The target is a SigE family RNA polymerase sigma factor from Catenulisporales.

Target sequence: MHDEDKSDFEQFMAARWQPLVRAAYVLTGNQQDAEDIAQTALTNAYSAWPRIRKADDVTVYVHRILINVFRTARRRRRVLEVLTSAVPERRSTAASAASESLHDRDEVAQALAQLAPRQRAVIVLRYLEDLTEAQTAAVLGCSVGTVKSQASKALAKLRTLHPEVSPEVSPIPVRPHAEPREQVAR

Starting minibinder sequence: MKRYYRLSEEEANRFLLFLLLDQIENSSPEAKRLFQLLQDLIQTKEFVVSEEDYKKIIRLYEEFMA

Predicted structure:
Amino acid sequence: MHDEDKSDFEQFMAARWQPLVRAAYVLTGNQQDAEDIAQTALTNAYSAWPRIRKADDVTVYVHRILINVFRTARRRRRVLEVLTSAVPERRSTAASAASESLHDRDEVAQALAQLAPRQRAVIVLRYLEDLTEAQTAAVLGCSVGTVKSQASKALAKLRTLHPEVSPEVSPIPVRPHAEPREQVAR
Amino acid sequence: MKRYYRLSEEEANRFLLFLLLDQIENSSPEAKRLFQLLQDLIQTKEFVVSEEDYKKIIRLYEEFMA
């Protein structure tokens, strides 16, 4: 019985680990911080699992844990920065060392890093985590109207990033599964 | 015959960003599906899309840039 609850949690979180890390990565812009935040959120979710599995909206509950961990980490980092204000900011050394190739190719993460934290959180929850406006409002503790206005402001800022798509894409005949030949080419 | 296109990693990531913006602006179910598709392809490092999906991405991109 308790072993079945633990197994249910492990299956749930196995599917959620990578998306949680990615959400944390986009929120922080730092792979090490993202993994720390995701691990803390996982630990908190494990402790609360009996309550979470009975919740009306498991998705909201889990994402609220993630967001609370993120907010606490961000507040703690801001306090540290104030206390060490004389120190030059090469603080993201761990992130840059671990993720430089990913940053260069991760256009979404780079674009979202230019948003204010509230706007970034709305976009992450709404579109990367596929939460509804109501779910996002519940996670962030704000109104649906605030979710809508933050998304609108985020869009306005993101449009200045004019994504360019190279038209040079070579057609390659690829057979990923050798699926049935539905086209009569004989 | 089903044809497939290979994208560079850079192209896939630019398509991903554009599809995100199109979702936010237009609430497009098609952009949402294509966004999820590309996220999966980038995660698995398999940058191959069907010709049908490629043409849809290009059509949406042209409309977005207009």
């Amino acid at each position: 019985m308790h072993d079945e609850d633990k197994s249910d949690f492990e299956q749930f979180m196995a599917a959620r680990w990578q998306p949680l890390v990615r959400a944390a990565y986009v929120l922080t812009g730092n792979q090490q911080d993202a993994e720390d935040i995701a691990q803390t959120a996982l630990t908190n979710a494990y402790s609360a699992w009996p309550r979470i599995r009975k919740a009306d909206d498991v998705t909201v509950y889990v994402h609220r844990i993630l967001i609370n961990v993120f907010r606490t980490a961000r507040r703690r980092r801001r306090v540290l920065e104030v206390l060490t204000s004389a120190v030059p900011e090469r603080r993201s050394t761990a992130a840059s060392a671990a993720s430089e190739s990913l940053h260069d190719r991760d256009e979404v993460a780079q674009a979202l890093a230019q948003l204010a934290p509230r706007q970034r959180a709305v976009i992450v929850l709404r579109y990367l985590e596929d939460l509804t406006e109501a779910q996002t409002a519940a996670v962030l503790g704000c109104s649906v109207g605030t979710v809508k206005s933050q998304a609108s402001k985020a869009l306005a800022k993101l449009r200045t990033l004019h994504p360019e798509v190279s038209p040079e894409v070579s057609p390659i005949p690829v057979r990923p599964h050798a699926e049935p030949r539905e086209q009569v080419a004989r | 015959m089903k044809r497939y296109y290979r994208l560079s990693e850079e192209e896939a990531n630019r398509f991903l960003l554009f599809l995100l913006l199109d979702q936010i602006e237009n609430s497009s179910p098609e952009a949402k599906r294509l966004f999820q598709l590309l996220q999966d392809l980038i995660q698995t490092k398999e940058f191959v899309v069907s010709e049908e999906d490629y043409k849809k991405i290009i059509r949406l991109y042209e409309e977005f840039m207009a």

All structures and binding outcomes described here are computed predictions, and none has been measured in the laboratory.

## Variant 1: K2Y and R14E

Together, K2Y and R14E are predicted to destabilize the complex relative to the starting design, which remains the parent. Binder position 2 lies in a loop and makes no consistent target contact as lysine or tyrosine. In the binder's first helix, Arg14 donates a hydrogen bond to the backbone of target Glu164. Glu14 loses that bond and lies against target Glu107, bringing negative charges together. This charge reversal is the likelier cause, although the edits are not tested separately.

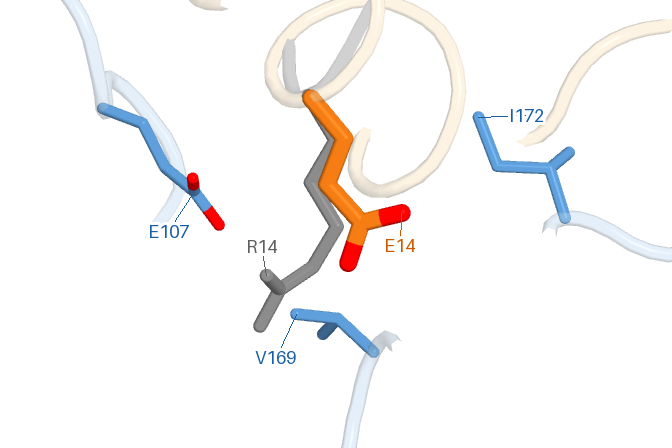
R14E near target Glu107, Val169 and Ile172, with the old binder laid onto the new pose, the old side chain in gray, the new one in orange and target residues in blue. Dashes in these pictures mark polar contacts in a single prediction; the text follows the consensus of the predictions, so the two can differ.

## Variant 2: L21I

With L21I, predicted affinity is higher, and the variant becomes the parent. Position 21, in the binder's first helix, rests against Leu158 of a target helix both before and after the edit. Isoleucine is as hydrophobic as leucine but branches closer to the backbone. It may fit this surface better, though the unchanged contact does not explain the gain.

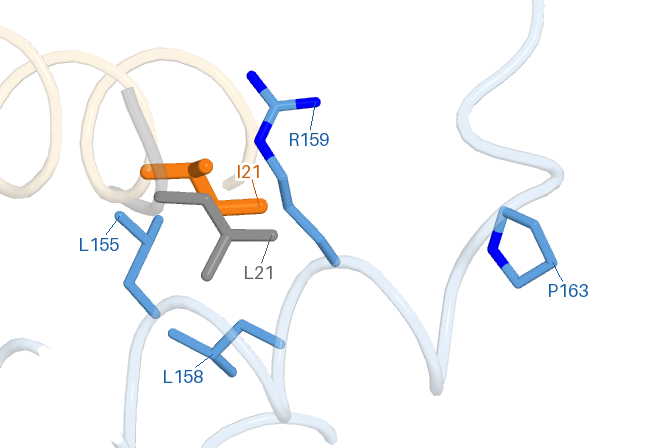
L21I with target Leu155, Leu158, Arg159 and Pro163.

## Variant 3: L7K and V48E

The variant carrying L7K and V48E underperforms the parent in silico and is dropped. Position 7, on the binder's first strand, has no lasting target contact in either form. On the second strand, Val48 makes a hydrophobic contact with target Val174 that Glu48 does not keep.

The pose also moves. Binder Phe18 gains contacts with target Val165 and Ser166, while binder Asn13 and Leu16 lose theirs with target Arg105 and Val108. A charged residue probably suits Val174 poorly, but L7K could also contribute by disturbing the binder's fold.

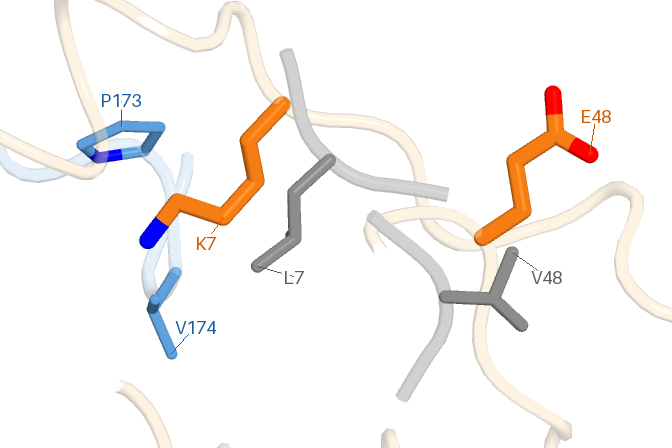
L7K and V48E with target Pro173 and Val174, the old binder laid onto the new pose.

## Variant 4: Q36R

Q36R leaves predicted binding essentially unchanged, so the parent stays. Gln36, in the binder's second helix, only grazes target Asp130. In a shifted pose, Arg36 lies against that aspartate and forms a salt bridge with it. The charges are complementary, but exposed salt bridges often gain little over contact with water, which may be the case here.

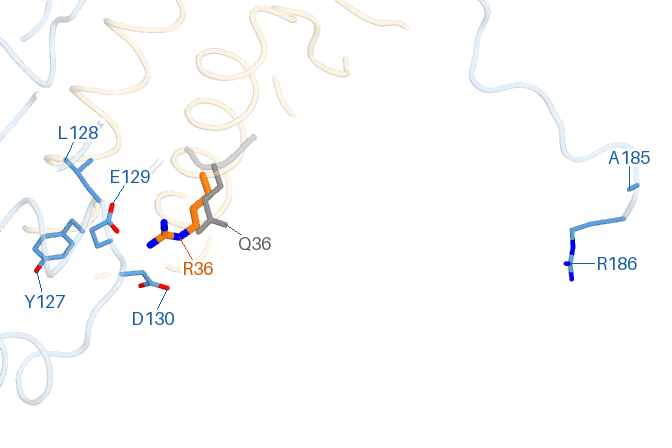
Q36R with target Tyr127, Leu128, Glu129 and Asp130.

## Variant 5: R6I and E11A

Combining R6I with E11A neither raises nor lowers predicted affinity appreciably, and neither edit is kept. On the binder's first strand, Arg6 lies against target Val174, whereas Ile6 just brushes target Ile172. In the first helix, Glu11 contacts target Val169, and the smaller Ala11 has no regular partner. The pose shifts, and the original contacts with this target loop appear dispensable.

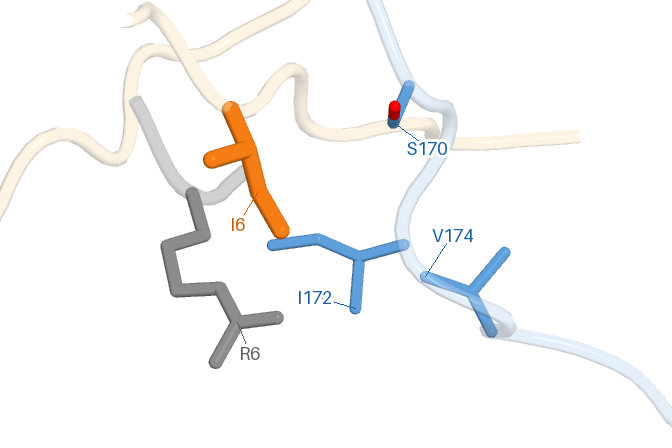
R6I with target Ser170, Ile172 and Val174.

## Variant 6: E9R and Q39Y

Predicted binding is sharply reduced by E9R and Q39Y, and both are discarded. Glu9, in the binder's first helix, sits near the similarly charged target Asp104 in the parent's model, although it forms a salt bridge with target Arg105 in the starting design. Arg9 cannot form that bridge and makes only marginal contact with Arg105. In the second helix, Gln39 scarcely reaches target Arg22, while the larger Tyr39 lies against target Arg22 and Tyr25.

The binder moves, and its first helix loses contacts along its length: Asn13 with target Arg105, Leu17 with target Val108, and Leu20 with target Tyr127. That loosening plausibly explains the large penalty, but this variant alone cannot assign it to either edit.

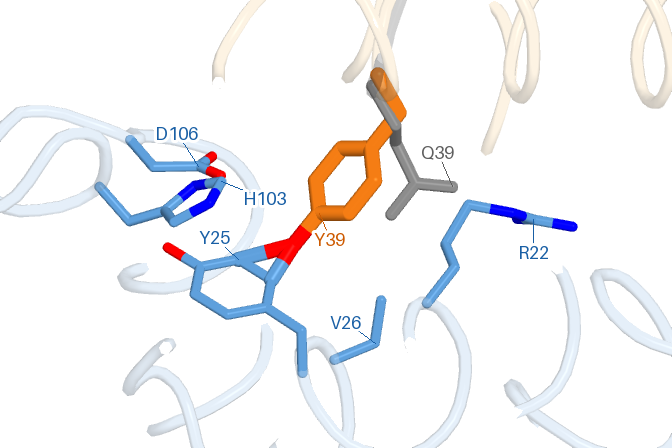
Q39Y with target Arg22, Tyr25 and Val26, the old binder laid onto the new pose.

## Variant 7: Q39Y and I42M

Paired with I42M, Q39Y performs about as well as the parent in silico, and the pair is not carried forward. Both edits lie in the binder's second helix. Where Gln39 makes only a glancing contact with target Arg22, Tyr39 hydrogen-bonds to it through the binder backbone and rests against both Arg22 and target Leu128. Met42 brushes Arg22, whereas Ile42 has no consistent contact.

In the altered pose, binder Gln36 hydrogen-bonds to the backbone of target Tyr127 and Leu128, and binder Asp40 forms a salt bridge with Arg22. Meanwhile, binder Leu16 and Leu20 lose contact with target Val108 and Leu112, so gains and losses may cancel. Since Tyr39 is tolerated here, suspicion for the previous variant's penalty falls on E9R or on that particular combination.

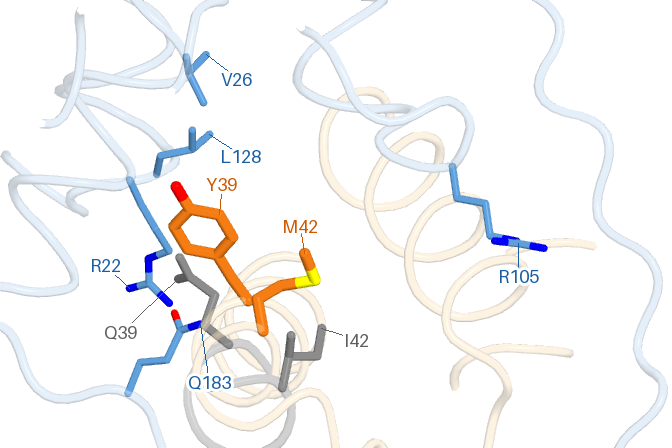
Q39Y and I42M with target Arg22, Val26 and Leu128.

## Variant 8: E11N and R14K

E11N and R14K are jointly predicted to stabilize the complex, making this variant the new parent. Both positions are on the binder's first helix, facing a target loop. Asn11 trades the contact of Glu11 with target Val169 for one with Val165, and hydrogen-bonds to target Glu168 and the backbone of Ser166. Arg14 only skims target Glu107, Val165 and Ser166 in the parent's model. Lys14 settles against target Glu107, Pro163 and Val165 and hydrogen-bonds to the backbone of Glu164.

As the pose adjusts, binder Arg3, Tyr4 and Phe15 pick up contacts with target Pro171, Val174 and Val165, respectively. Removing a negative charge while keeping a positive one plausibly suits this acidic region, though neither edit can be credited alone.

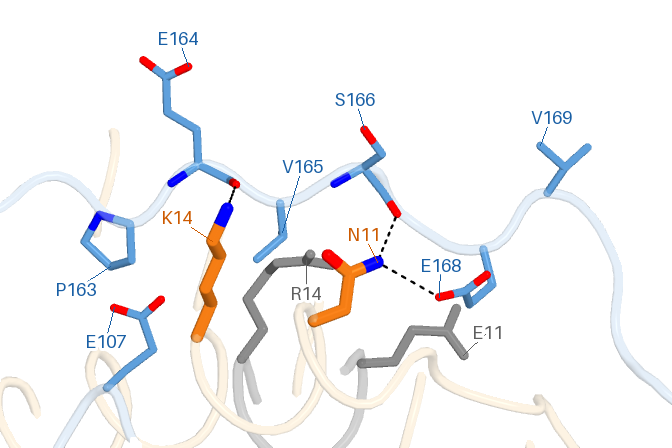
E11N and R14K with target Glu107, Pro163, Glu164, Val165, Ser166 and Glu168.

## Variant 9: N11H

Predicted affinity holds roughly steady with N11H, and the parent keeps Asn11. His11 gives up the asparagine's hydrogen bonds and its contact with target Val165, and leans on target Val169 instead. Binder Tyr4 and Arg6 gain backbone-to-backbone hydrogen bonds with target Val174 and Ile172. Binder Tyr54 replaces Arg3 against target Pro171, while binder Lys14 and Tyr61 lose their interactions with target Pro163. The loop seems able to bind in alternative arrangements, so the hydrogen bonds of Asn11 do not appear essential.

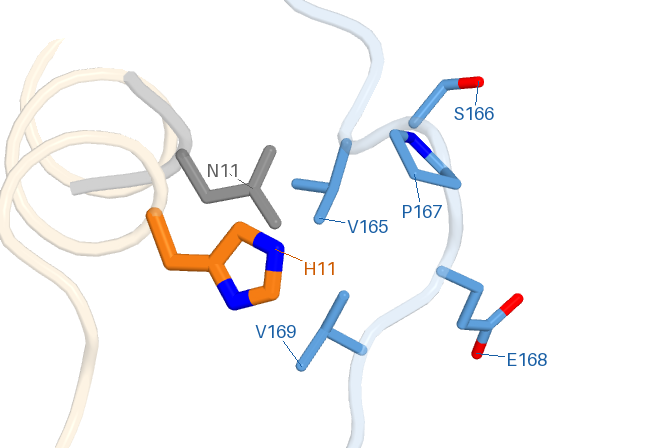
N11H with target Val165, Ser166, Glu168 and Val169.

## Variant 10: F18L and Q39R

The variant with F18L and Q39R outperforms the parent in silico and replaces it. In the binder's first helix, Phe18 has only a faint contact with target Pro163, and Leu18 has no stable one. In the second helix, Arg39 goes beyond the glancing contact of Gln39 with target Arg22: it lies against target Leu128 and hydrogen-bonds to its backbone.

The gain comes despite the nearby positive charge of Arg22 and the loss of interactions between binder Arg3, Ile58 and Tyr61 and target Pro171, Pro167 and Pro163, respectively. Arginine's long chain and hydrogen-bonding tip offer a reasonable explanation, but F18L may contribute too.

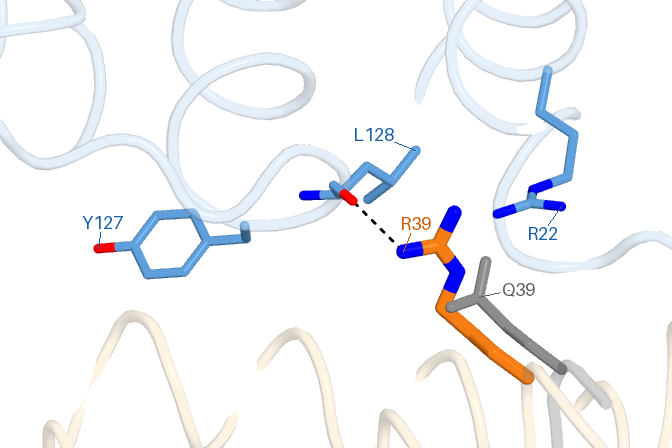
Q39R with target Arg22, Tyr127 and Leu128.

## Variant 11: F15Y

F15Y is predicted to have little effect on the stability of the complex and is not adopted. Either aromatic ring at this position in the binder's first helix rests on target Val165. The ring presumably supplies the useful contact, and the added hydroxyl finds no evident target partner.

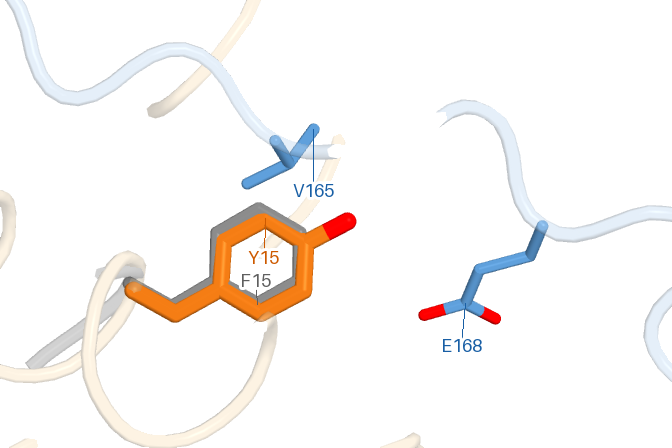
F15Y with target Val165 and Glu168.

## Variant 12: Q43E and K45G

With Q43E and K45G, predicted binding is about the same, and the parent stands. Gln43, in the binder's second helix, hydrogen-bonds to target Arg22, while Glu43 lies against it and forms a salt bridge. Binder loop position 45 has no persistent target contact as lysine or glycine. As in variant 4, a new salt bridge brings no clear net benefit.

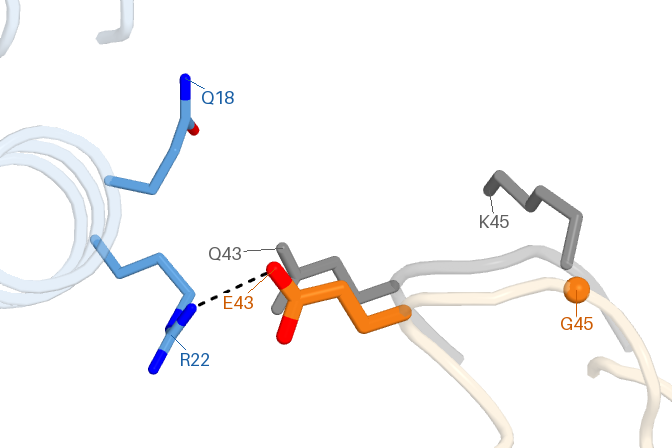
Q43E and K45G with target Gln18 and Arg22.

## Variant 13: L16A and D40Y

L16A and D40Y together match the parent in silico and are left behind. Shortening Leu16, in the binder's first helix, reduces its packing against target Val108 to a light touch. Position 40, in the second helix, stays clear of the target as aspartate or tyrosine. Binder Leu17 also covers Val108 in the parent, which may explain why the smaller side chain is tolerated.

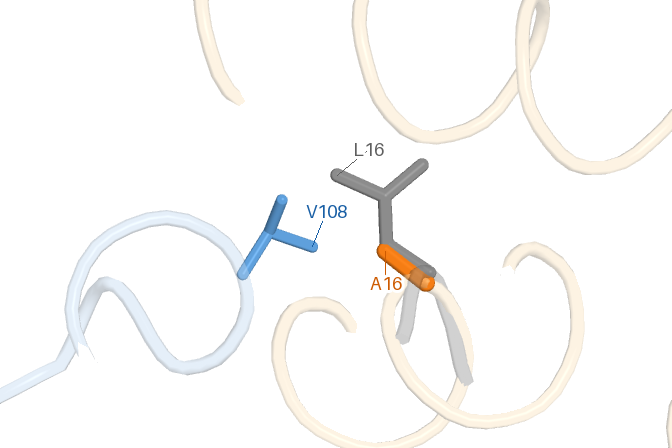
L16A with target Val108.

## Variant 14: Q23E and F64V

Predicted affinity is lower with Q23E and F64V, so the parent is retained. In the binder's first helix, Gln23 just reaches target Tyr127. Glu23 makes fuller contact with it but places a negative charge near target Asp130. In the third helix, Phe64 lies against target Arg159 and Pro163, and the smaller Val64 loses both contacts.

Binder Tyr4 and Leu20 also lose contact with target Pro176 and Ile123, and binder Tyr61 loses its hydrogen bond to the backbone of target Val165. Charge repulsion, lost aromatic packing or both could be responsible.

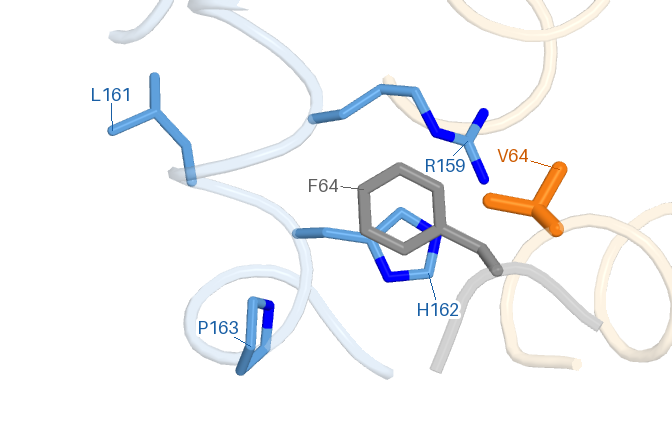
F64V with target Arg159, Leu161, His162 and Pro163.

## Variant 15: L41A and E46D

L41A and E46D make no appreciable difference to predicted binding and are not kept. Position 41, in the binder's second helix, has no regular target contact before or after the edit. In the following loop, Glu46 grazes target Arg181, and the shorter Asp46 loses that touch. Both positions appear peripheral to the interface.

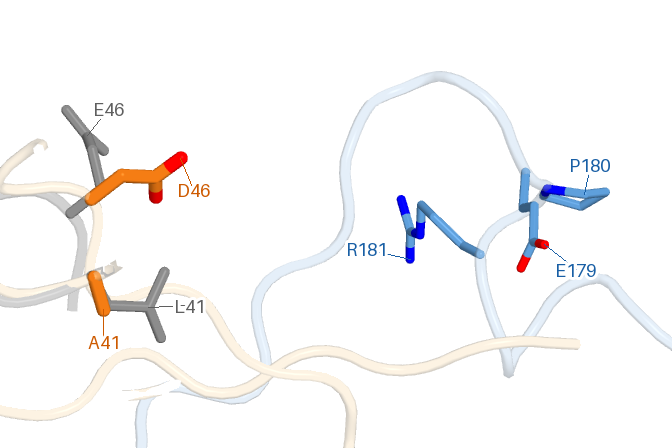
L41A and E46D with target Glu179, Pro180 and Arg181.

## The overall best design

Variant 10 is the best design, carrying E11N, R14K, F18L, L21I and Q39R. Its predicted binding is greatly improved over the start, and its interface is modelled with confidence.

Final sequence: MKRYYRLSEENANKFLLLLLIDQIENSSPEAKRLFQLLRDLIQTKEFVVSEEDYKKIIRLYEEFMA

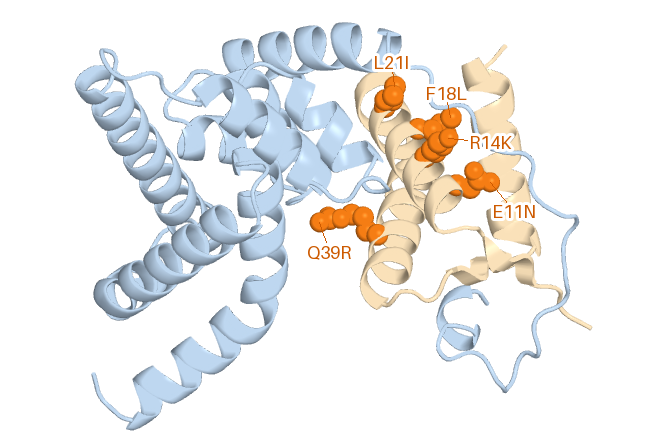
The final complex, with the target in pale blue, the binder in pale orange and side chains that differ from the start as orange spheres.

## What the predictions favor

The predictions favor a hydrophobic face on the binder's first helix, laid across the target's helices. Binder Leu17 meets target Val108 and Ala111, binder Leu20 and Ile24 meet target Ile123 and Tyr127, and binder Ile21 meets target Leu158. Isoleucine at 21 is the only gain traced to a single edit. Positions 17, 20 and 24 are never varied, so their importance is inferred from contacts.

Along the target's acidic loop, the favored combination is lysine at binder position 14 with a neutral polar residue at 11. Either phenylalanine or tyrosine at 15 covers target Val165. Binder Phe64 against target Arg159 and Pro163, and Val48 against target Val174, supply further packing that seems worth preserving.

On the second helix, binder Phe35 and Arg39 engage target Leu128, with Arg39 favored in combination with Leu18. Binder Glu9, Glu25 and Lys32 form salt bridges with target Arg105, Arg159 and Asp130, respectively, while new bridges from positions 36 and 43 bring no clear predicted gain.

The changes to avoid, each seen only alongside another edit, are glutamate at binder positions 14 or 23 near acidic target residues, arginine at 9 beside target Arg105, a charge in place of Val48, and a small side chain in place of Phe64.